Designing a minibinder against a bacterial cupin

The target is a bacterial cupin, a member of a protein family built around a small barrel of beta strands. Its sequence, which may be one domain of the full protein, is: MAHEHAQPGVVLDLNTFGGSTSTAVVKEKNFEVIRIVVEAGKPIPPHKVEGPITVQCLSGRCTFFVGEEPRELVSGSWLYLTGGTIHALESEENAILLVSILFNRTD

The binding site spans several strands and neighbouring loops, where isoleucines and prolines lie among polar and charged residues. The binder is a helical protein of 70 residues that meets this site mainly with its second helix. The starting design is: DAVEAFKEAMERVRESGSMADIYELMIDFEEFLEEADESNPEDREFAEKMRRFYEKNEGDFKALLAYWAQ

Folding the sequences together gives this model.
């Protein structure tokens, strides 16, 4: 109930949405939006996704690695990646990110 | 404990196909690898296989899930 996906056209308050774990906000055929919790000391290892992604830091701060190159994200920071770009995340303090993933239609 | 959490996370991703569950799996994977170094030989061997496969495939968790499902 509190962890169900957002509905089209319905305003969602991300300040009260989700919890202490990562939660799907939108899960559609051709894209997903995820509220990701990056806890201090619990890094997300190097990985890749096939489609482009966008990343917005909602709160806190974290280090976002593009390949091996660090990028600092703080509240309000935003970046995007093309598909297949290896990335990782770590944080010294808890951070909340909003990530959108666009899937390739033919792949 | 961590092994079971990792296996449960893999099963959730298989059932849901959700990227949110994949991100949780990535977190559980790191904890699983850390704790398996100090656990019984069977869990340590399983963790080494999964780590090696993951690194060989450049962090492709979809490939990792397919490998595990065999």
């Amino acid at each position: 109930m509190a962890h169900e996906h957002a509905q089209p056209g319905v305003v969602l308050d991300l300040n009260t949405f989700g919890g202490s774990t990562s939660t799907a906000v939108v899960k559609e055929k051709n894209f997903e939006v995820i509220r990701i919790v990056v806890e201090a000391g619990k890094p997300i290892p190097p990985h890749k996704v096939e489609g482009p992604i966008t990343v917005q830091c909602l709160s806190g701060r974290c280090t976002f690695f593009v390949g091996e190159e660090p990028r600092e994200l703080v509240s309000g920071s935003w970046l995007y990646l093309t598909g297949g770009t290896i990335h990782a995340l770590e944080s010294e303090e808890n951070a909340i990110l909003l990530v959108s993933i666009l899937f390739n239609r033919t792949d | 404990d961590a092994v079971e959490a990792f296996k449960e996370a893999m099963e959730r991703v298989r059932e849901s196909g959700s990227m949110a569950d994949i991100y949780e799996l990535m977190i559980d994977f790191e904890e699983f690898l850390e704790e398996a170094d100090e656990s019984n030989p069977e869990d340590r061997e399983f963790a080494e296989k999964m780590r090696r496969f993951y690194e060989k495939n450049e962090g492709d968790f979809k490939a990792l899930l397919a490998y595990w499902a065999q």

Each mutant is compared with the running best, which at first is the starting design. Every gain, loss and tie described here is a computed estimate rather than a measurement, as is every structure.

What happens with E24N, in the binder's second helix? The glutamate lies against the target's T21 and S22, hydrogen bonding to both the backbone and the side chain of S22. The mutant ranks about the same and is not kept. Asparagine still touches S22 and bonds to its backbone, but loses the side-chain bond and T21. A new backbone hydrogen bond from binder A20 to target E32 may offset that loss.

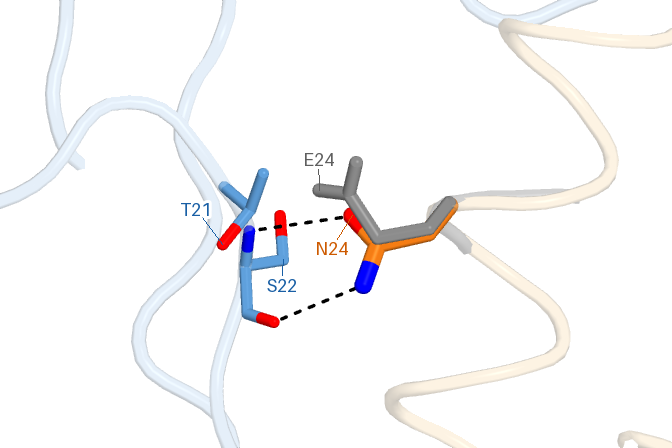
E24N beside target T21 and S22, with the old side chain in gray, the new one in orange and target residues in blue. Here and below, any dashes link polar atoms that lie close in one sampled model; the text goes by what most predictions agree on, which may be fewer bonds.

How does M26S fare? This methionine, also in the second helix, rests on the target's I44, P45 and H47. The mutant is a poorer predicted binder, so methionine stays. The complex cannot be modelled reliably, leaving serine's contacts unknown, but a small polar side chain probably cannot cover this largely nonpolar patch.

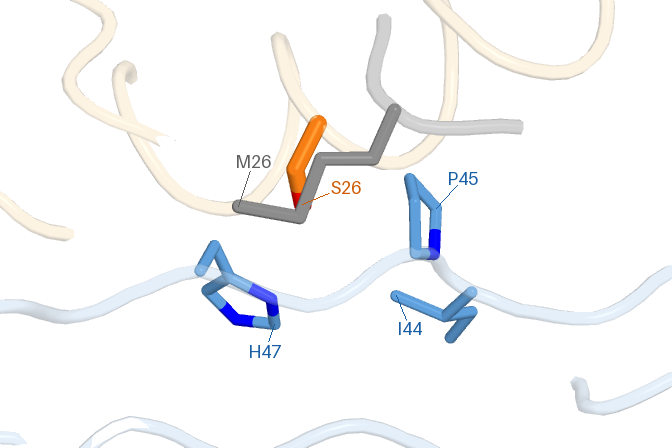
M26S with target I44, P45 and H47.

What does N57W do in the third helix? The asparagine only grazes the target's K48. The ranking is essentially unchanged, and the replacement is dropped. Tryptophan, for all its size, also just grazes K48. Elsewhere, binder Y54 meets target P46 and binder E58 and D60 settle against K48, while binder I27 leaves target K42. These shifts seem to add up to little.

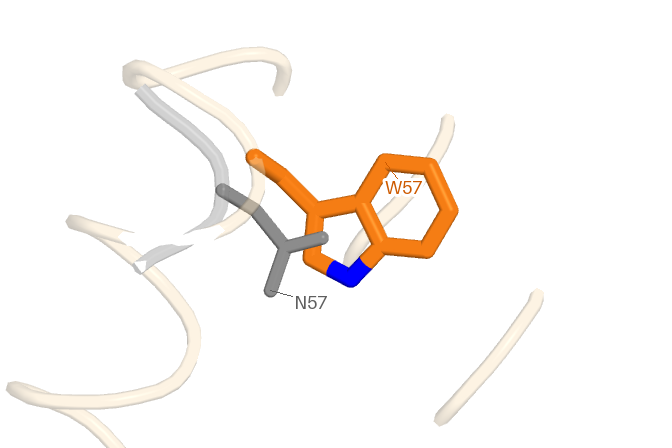
N57W, with no target residue near enough to draw.

What about A20F, early in the second helix? The alanine sits against the target's T23, A24 and I34. This mutant ranks level with the running best and is set aside. Phenylalanine keeps those neighbours and adds target S22, and binder M19 reaches target V49. However, binder E24 loses its hold on S22, hydrogen bonds included, so the ring may simply trade polar contacts for nonpolar ones.

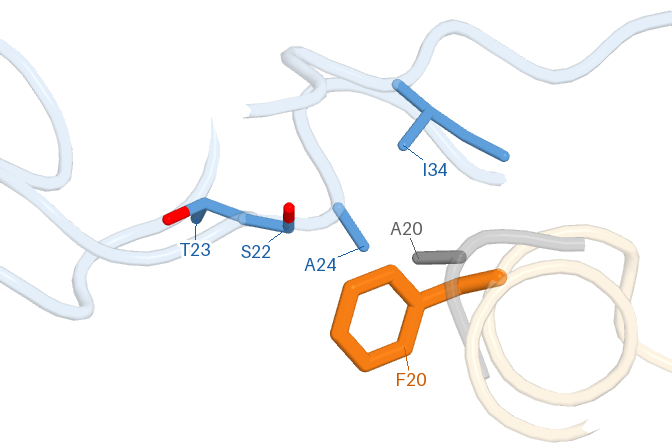
A20F with target S22, T23, A24 and I34.

Does N40S change the prediction? This asparagine lies in a binder loop and has no lasting contact with the target. The mutant is neither a better nor a poorer predicted binder, and asparagine stays. Serine forms no lasting contact either, which probably explains why swapping these small polar residues matters so little.

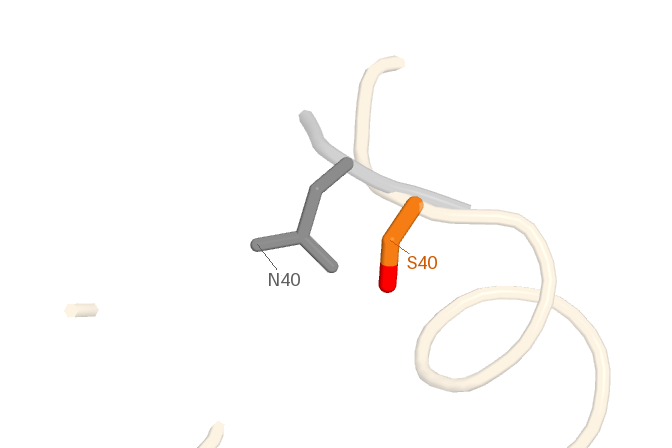
N40S, with no target residue close enough to show.

Where does M19F land? In the second helix, the methionine touches the target's E32, I101 and F103, and its backbone hydrogen bonds to E32. The mutant ranks about the same and is not carried forward. Phenylalanine preserves all of this and also reaches target I34 and V49. Either large hydrophobic side chain appears to serve, and extra contacts alone do not guarantee a higher rank.

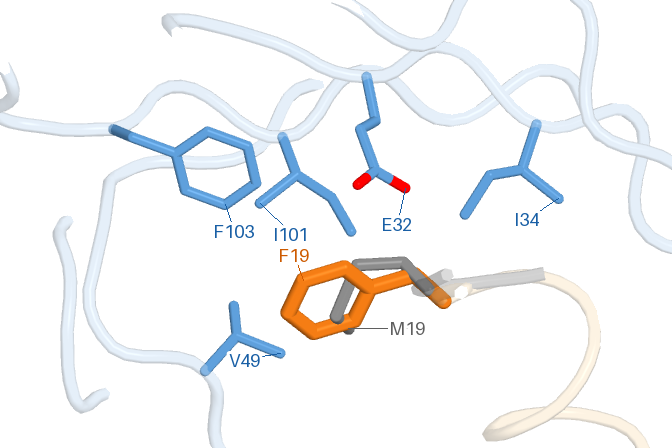
M19F with target E32, I34, V49, I101 and F103.

What comes of E31Q, farther along the same helix? The glutamate leans on the target's K42 and forms a salt bridge with it. The ranking holds steady, so the running best is unchanged. Glutamine has a similar shape but no charge, and it keeps no stable contact with the target. The salt bridge seems to be worth little, as is common when water competes for surface charges.

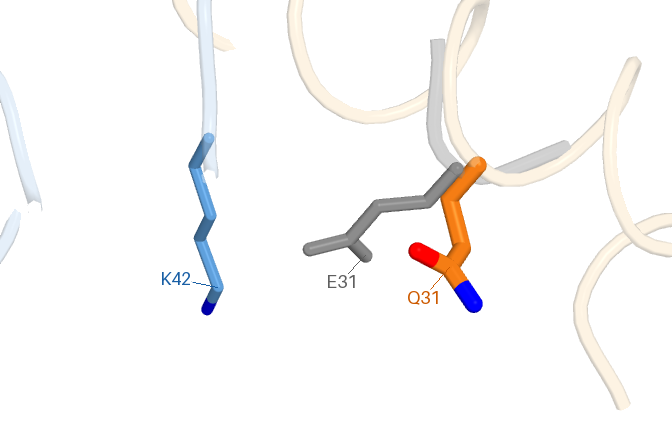
E31Q with target K42.

And how does E31L compare? Here a hydrophobic side chain replaces the same partner of target K42. The mutant is a comparable predicted binder, and glutamate remains. Leucine, like glutamine, has no consistent target contact, which supports the idea that this position contributes little.

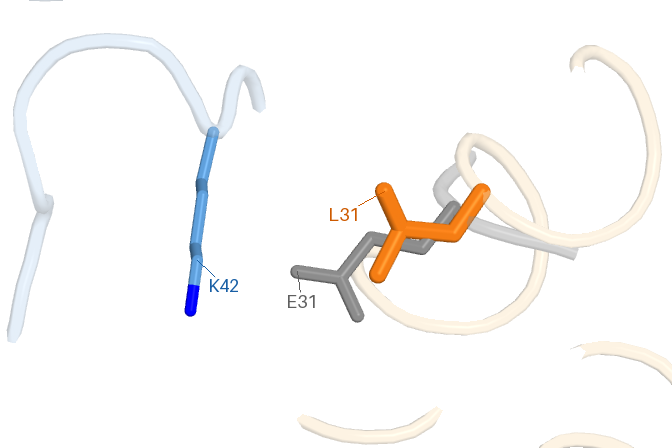
E31L with target K42.

What is the effect of K62H, in the fourth helix? The lysine has no persistent contact with the target. The mutant ties with the running best and is left behind. Histidine finds no partner either, and binder Y23 loses touch with target I34 at no evident cost. Position 62 probably lies too far out for this swap to matter.

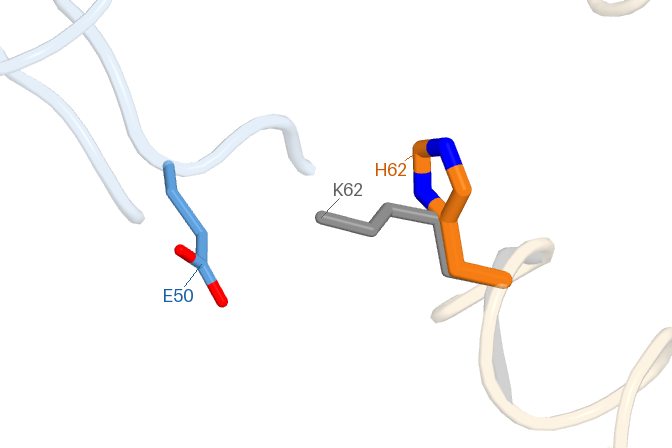
K62H with target E50.

How does the design respond to Y54R? This third-helix tyrosine rests on the target's P45 and hydrogen bonds to the backbone of P46. The mutant ranks about the same, and tyrosine stays. Arginine merely brushes P45, but binder A20 gains a backbone hydrogen bond to target E32, and binder E58 lies against target K48. Those additions may make up for the tyrosine.

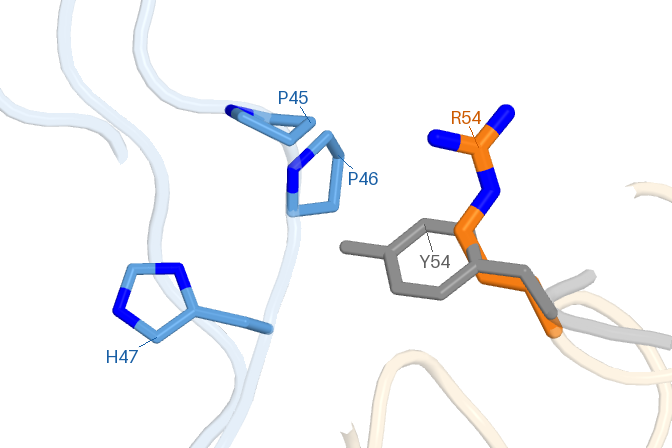
Y54R with target P45, P46 and H47.

What follows from E30V, in the second helix? The glutamate sits against the target's P45. The mutant is a better predicted binder and becomes the running best. Valine touches the same proline, so the likely difference is chemical: a nonpolar side chain suits proline's hydrocarbon ring better than a charged one that prefers water. Binder K62 also ends up near target R105, a pairing of positive charges that is unlikely to be helping.

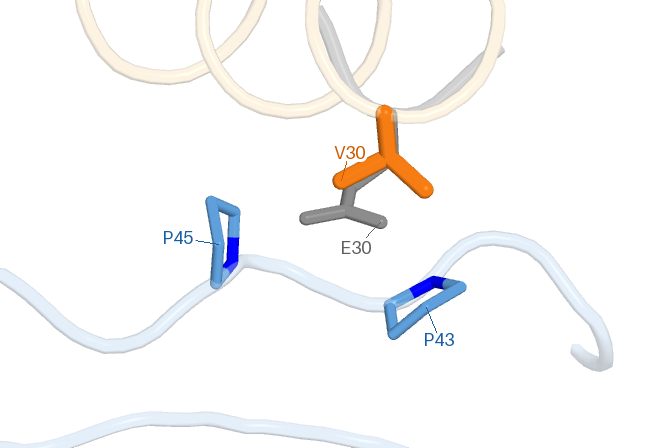
E30V with target P43 and P45.

With V30 in the binder, what does M26Y do? The methionine still covers the target's I44, P45 and H47. The mutant ranks lower and is discarded. Tyrosine touches the same residues. Binder E24 loses target T21, although binder E58 gains contact with target K48 and binder K62 is no longer near target R105. These contacts do not clearly explain the drop, but a rigid ring may fit the patch less well than flexible methionine.

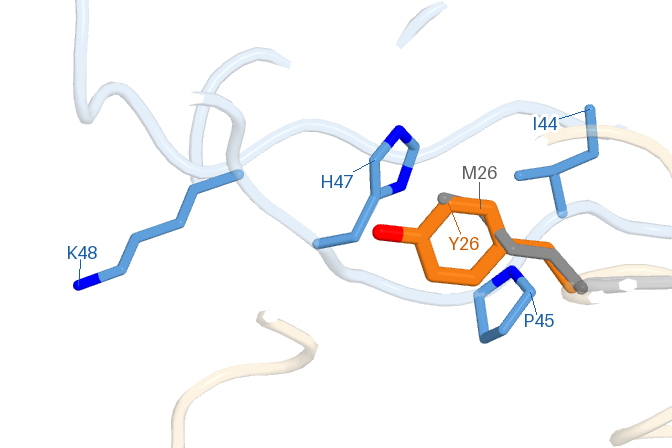
M26Y with target I44, P45, H47 and K48.

How does E24N fare alongside E30V? As before, the glutamate touches the target's T21 and S22 and hydrogen bonds to the serine's backbone and side chain. The ranking again stays about the same, and glutamate is retained. Asparagine keeps its contact with S22 and the bond to its backbone, which may be all this position needs.

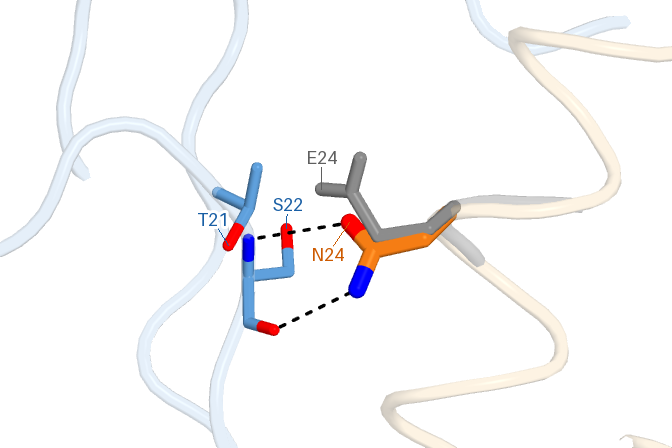
E24N with target T21 and S22.

And what of Y54R alongside E30V? In the running best, the tyrosine's contact is its hydrogen bond to the backbone of target P46. This time the mutant is a poorer predicted binder, so it is not kept. Arginine only skims target P45 and P46, without that bond. Binder F61 meets target P45 and H47, binder Y23 leaves H47, and binder S18 touches target K27. Since the same replacement is neutral in the starting design, the cost of losing tyrosine seems to depend on how the surrounding interface adjusts.

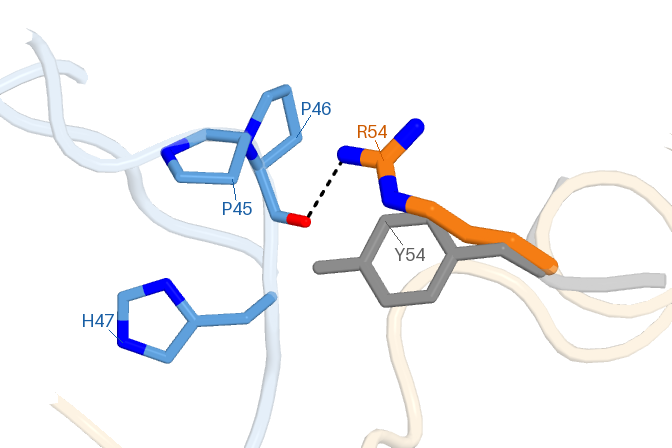
Y54R with target P45, P46 and H47.

What happens with L65V, in the fourth helix? The leucine makes no lasting contact with the target. The mutant ranks far higher and becomes the running best, carrying E30V with it. Valine has no lasting target contact either, but the interface shifts. Binder S18, E58 and F61 gain contact with target K27, K48 and P45 respectively, while binder Y23 loses target H47 and binder I27 loses target I44. A smaller side chain may let the helices settle differently against the target, though the contacts alone do not account for so large a gain.

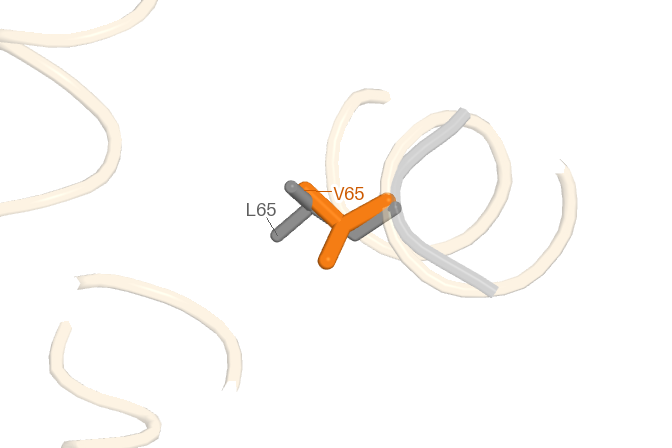
L65V, with no target residue near enough to draw.

Does I27V make a difference? This second-helix isoleucine lies against the target's K42. The mutant ranks about level with the running best, and isoleucine stays. Valine, one carbon smaller, still reaches K42, so that carbon appears to add little.

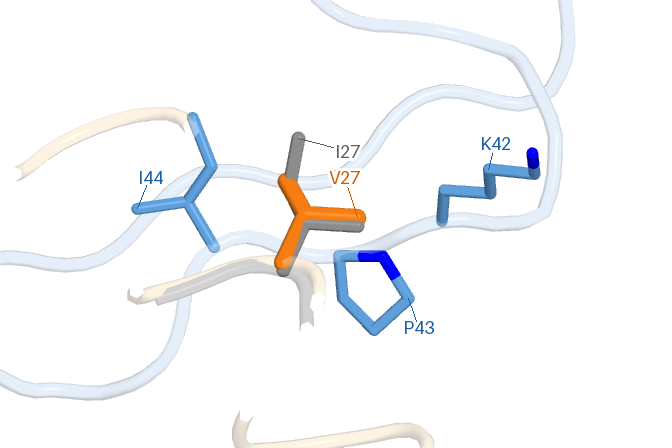
I27V with target K42, P43 and I44.

The best design overall carries E30V and L65V. It is a far better predicted binder than the starting design, and its interface is modelled with confidence. Its sequence is: DAVEAFKEAMERVRESGSMADIYELMIDFVEFLEEADESNPEDREFAEKMRRFYEKNEGDFKALVAYWAQ

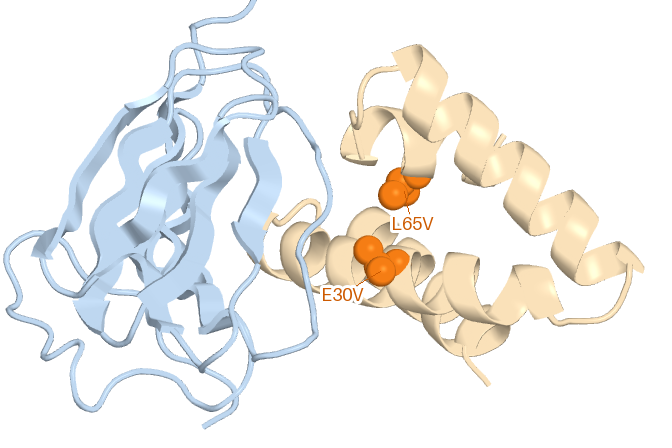
The whole final complex, with the target in pale blue, the binder in pale orange and the side chains changed by E30V and L65V as orange spheres.

For this target, the predictions favor a largely hydrophobic face on the binder's second helix. Binder M19 and A20 cover the strands, with M19 reaching target I34, V49 and I101 and bonding through its backbone to E32. Phenylalanine is tolerated at either position, without benefit. Binder Y23, never varied, lies on target I36 and I44. The target loop from I44 to H47 appears more selective, favoring flexible methionine at binder position 26 and small, nonpolar valine over glutamate at 30. Binder F61 also rests on that loop.

Polar contacts border this face. Binder position 24 can bond to the backbone of target S22 with either glutamate or asparagine, and tyrosine at 54 bonds to the backbone of target P46. Binder E58 and G59, also unvaried, hold target K48 through a salt bridge and a backbone hydrogen bond. Near target K42 there is more freedom, since isoleucine or valine serves at binder position 27 and the salt bridge from 31 seems dispensable.

The predictions argue against serine or tyrosine at binder position 26, and against arginine at 54 once V30 is present. They strongly favor valine over leucine at 65, which suggests that a binder's fit to this cupin also depends on residues outside the interface.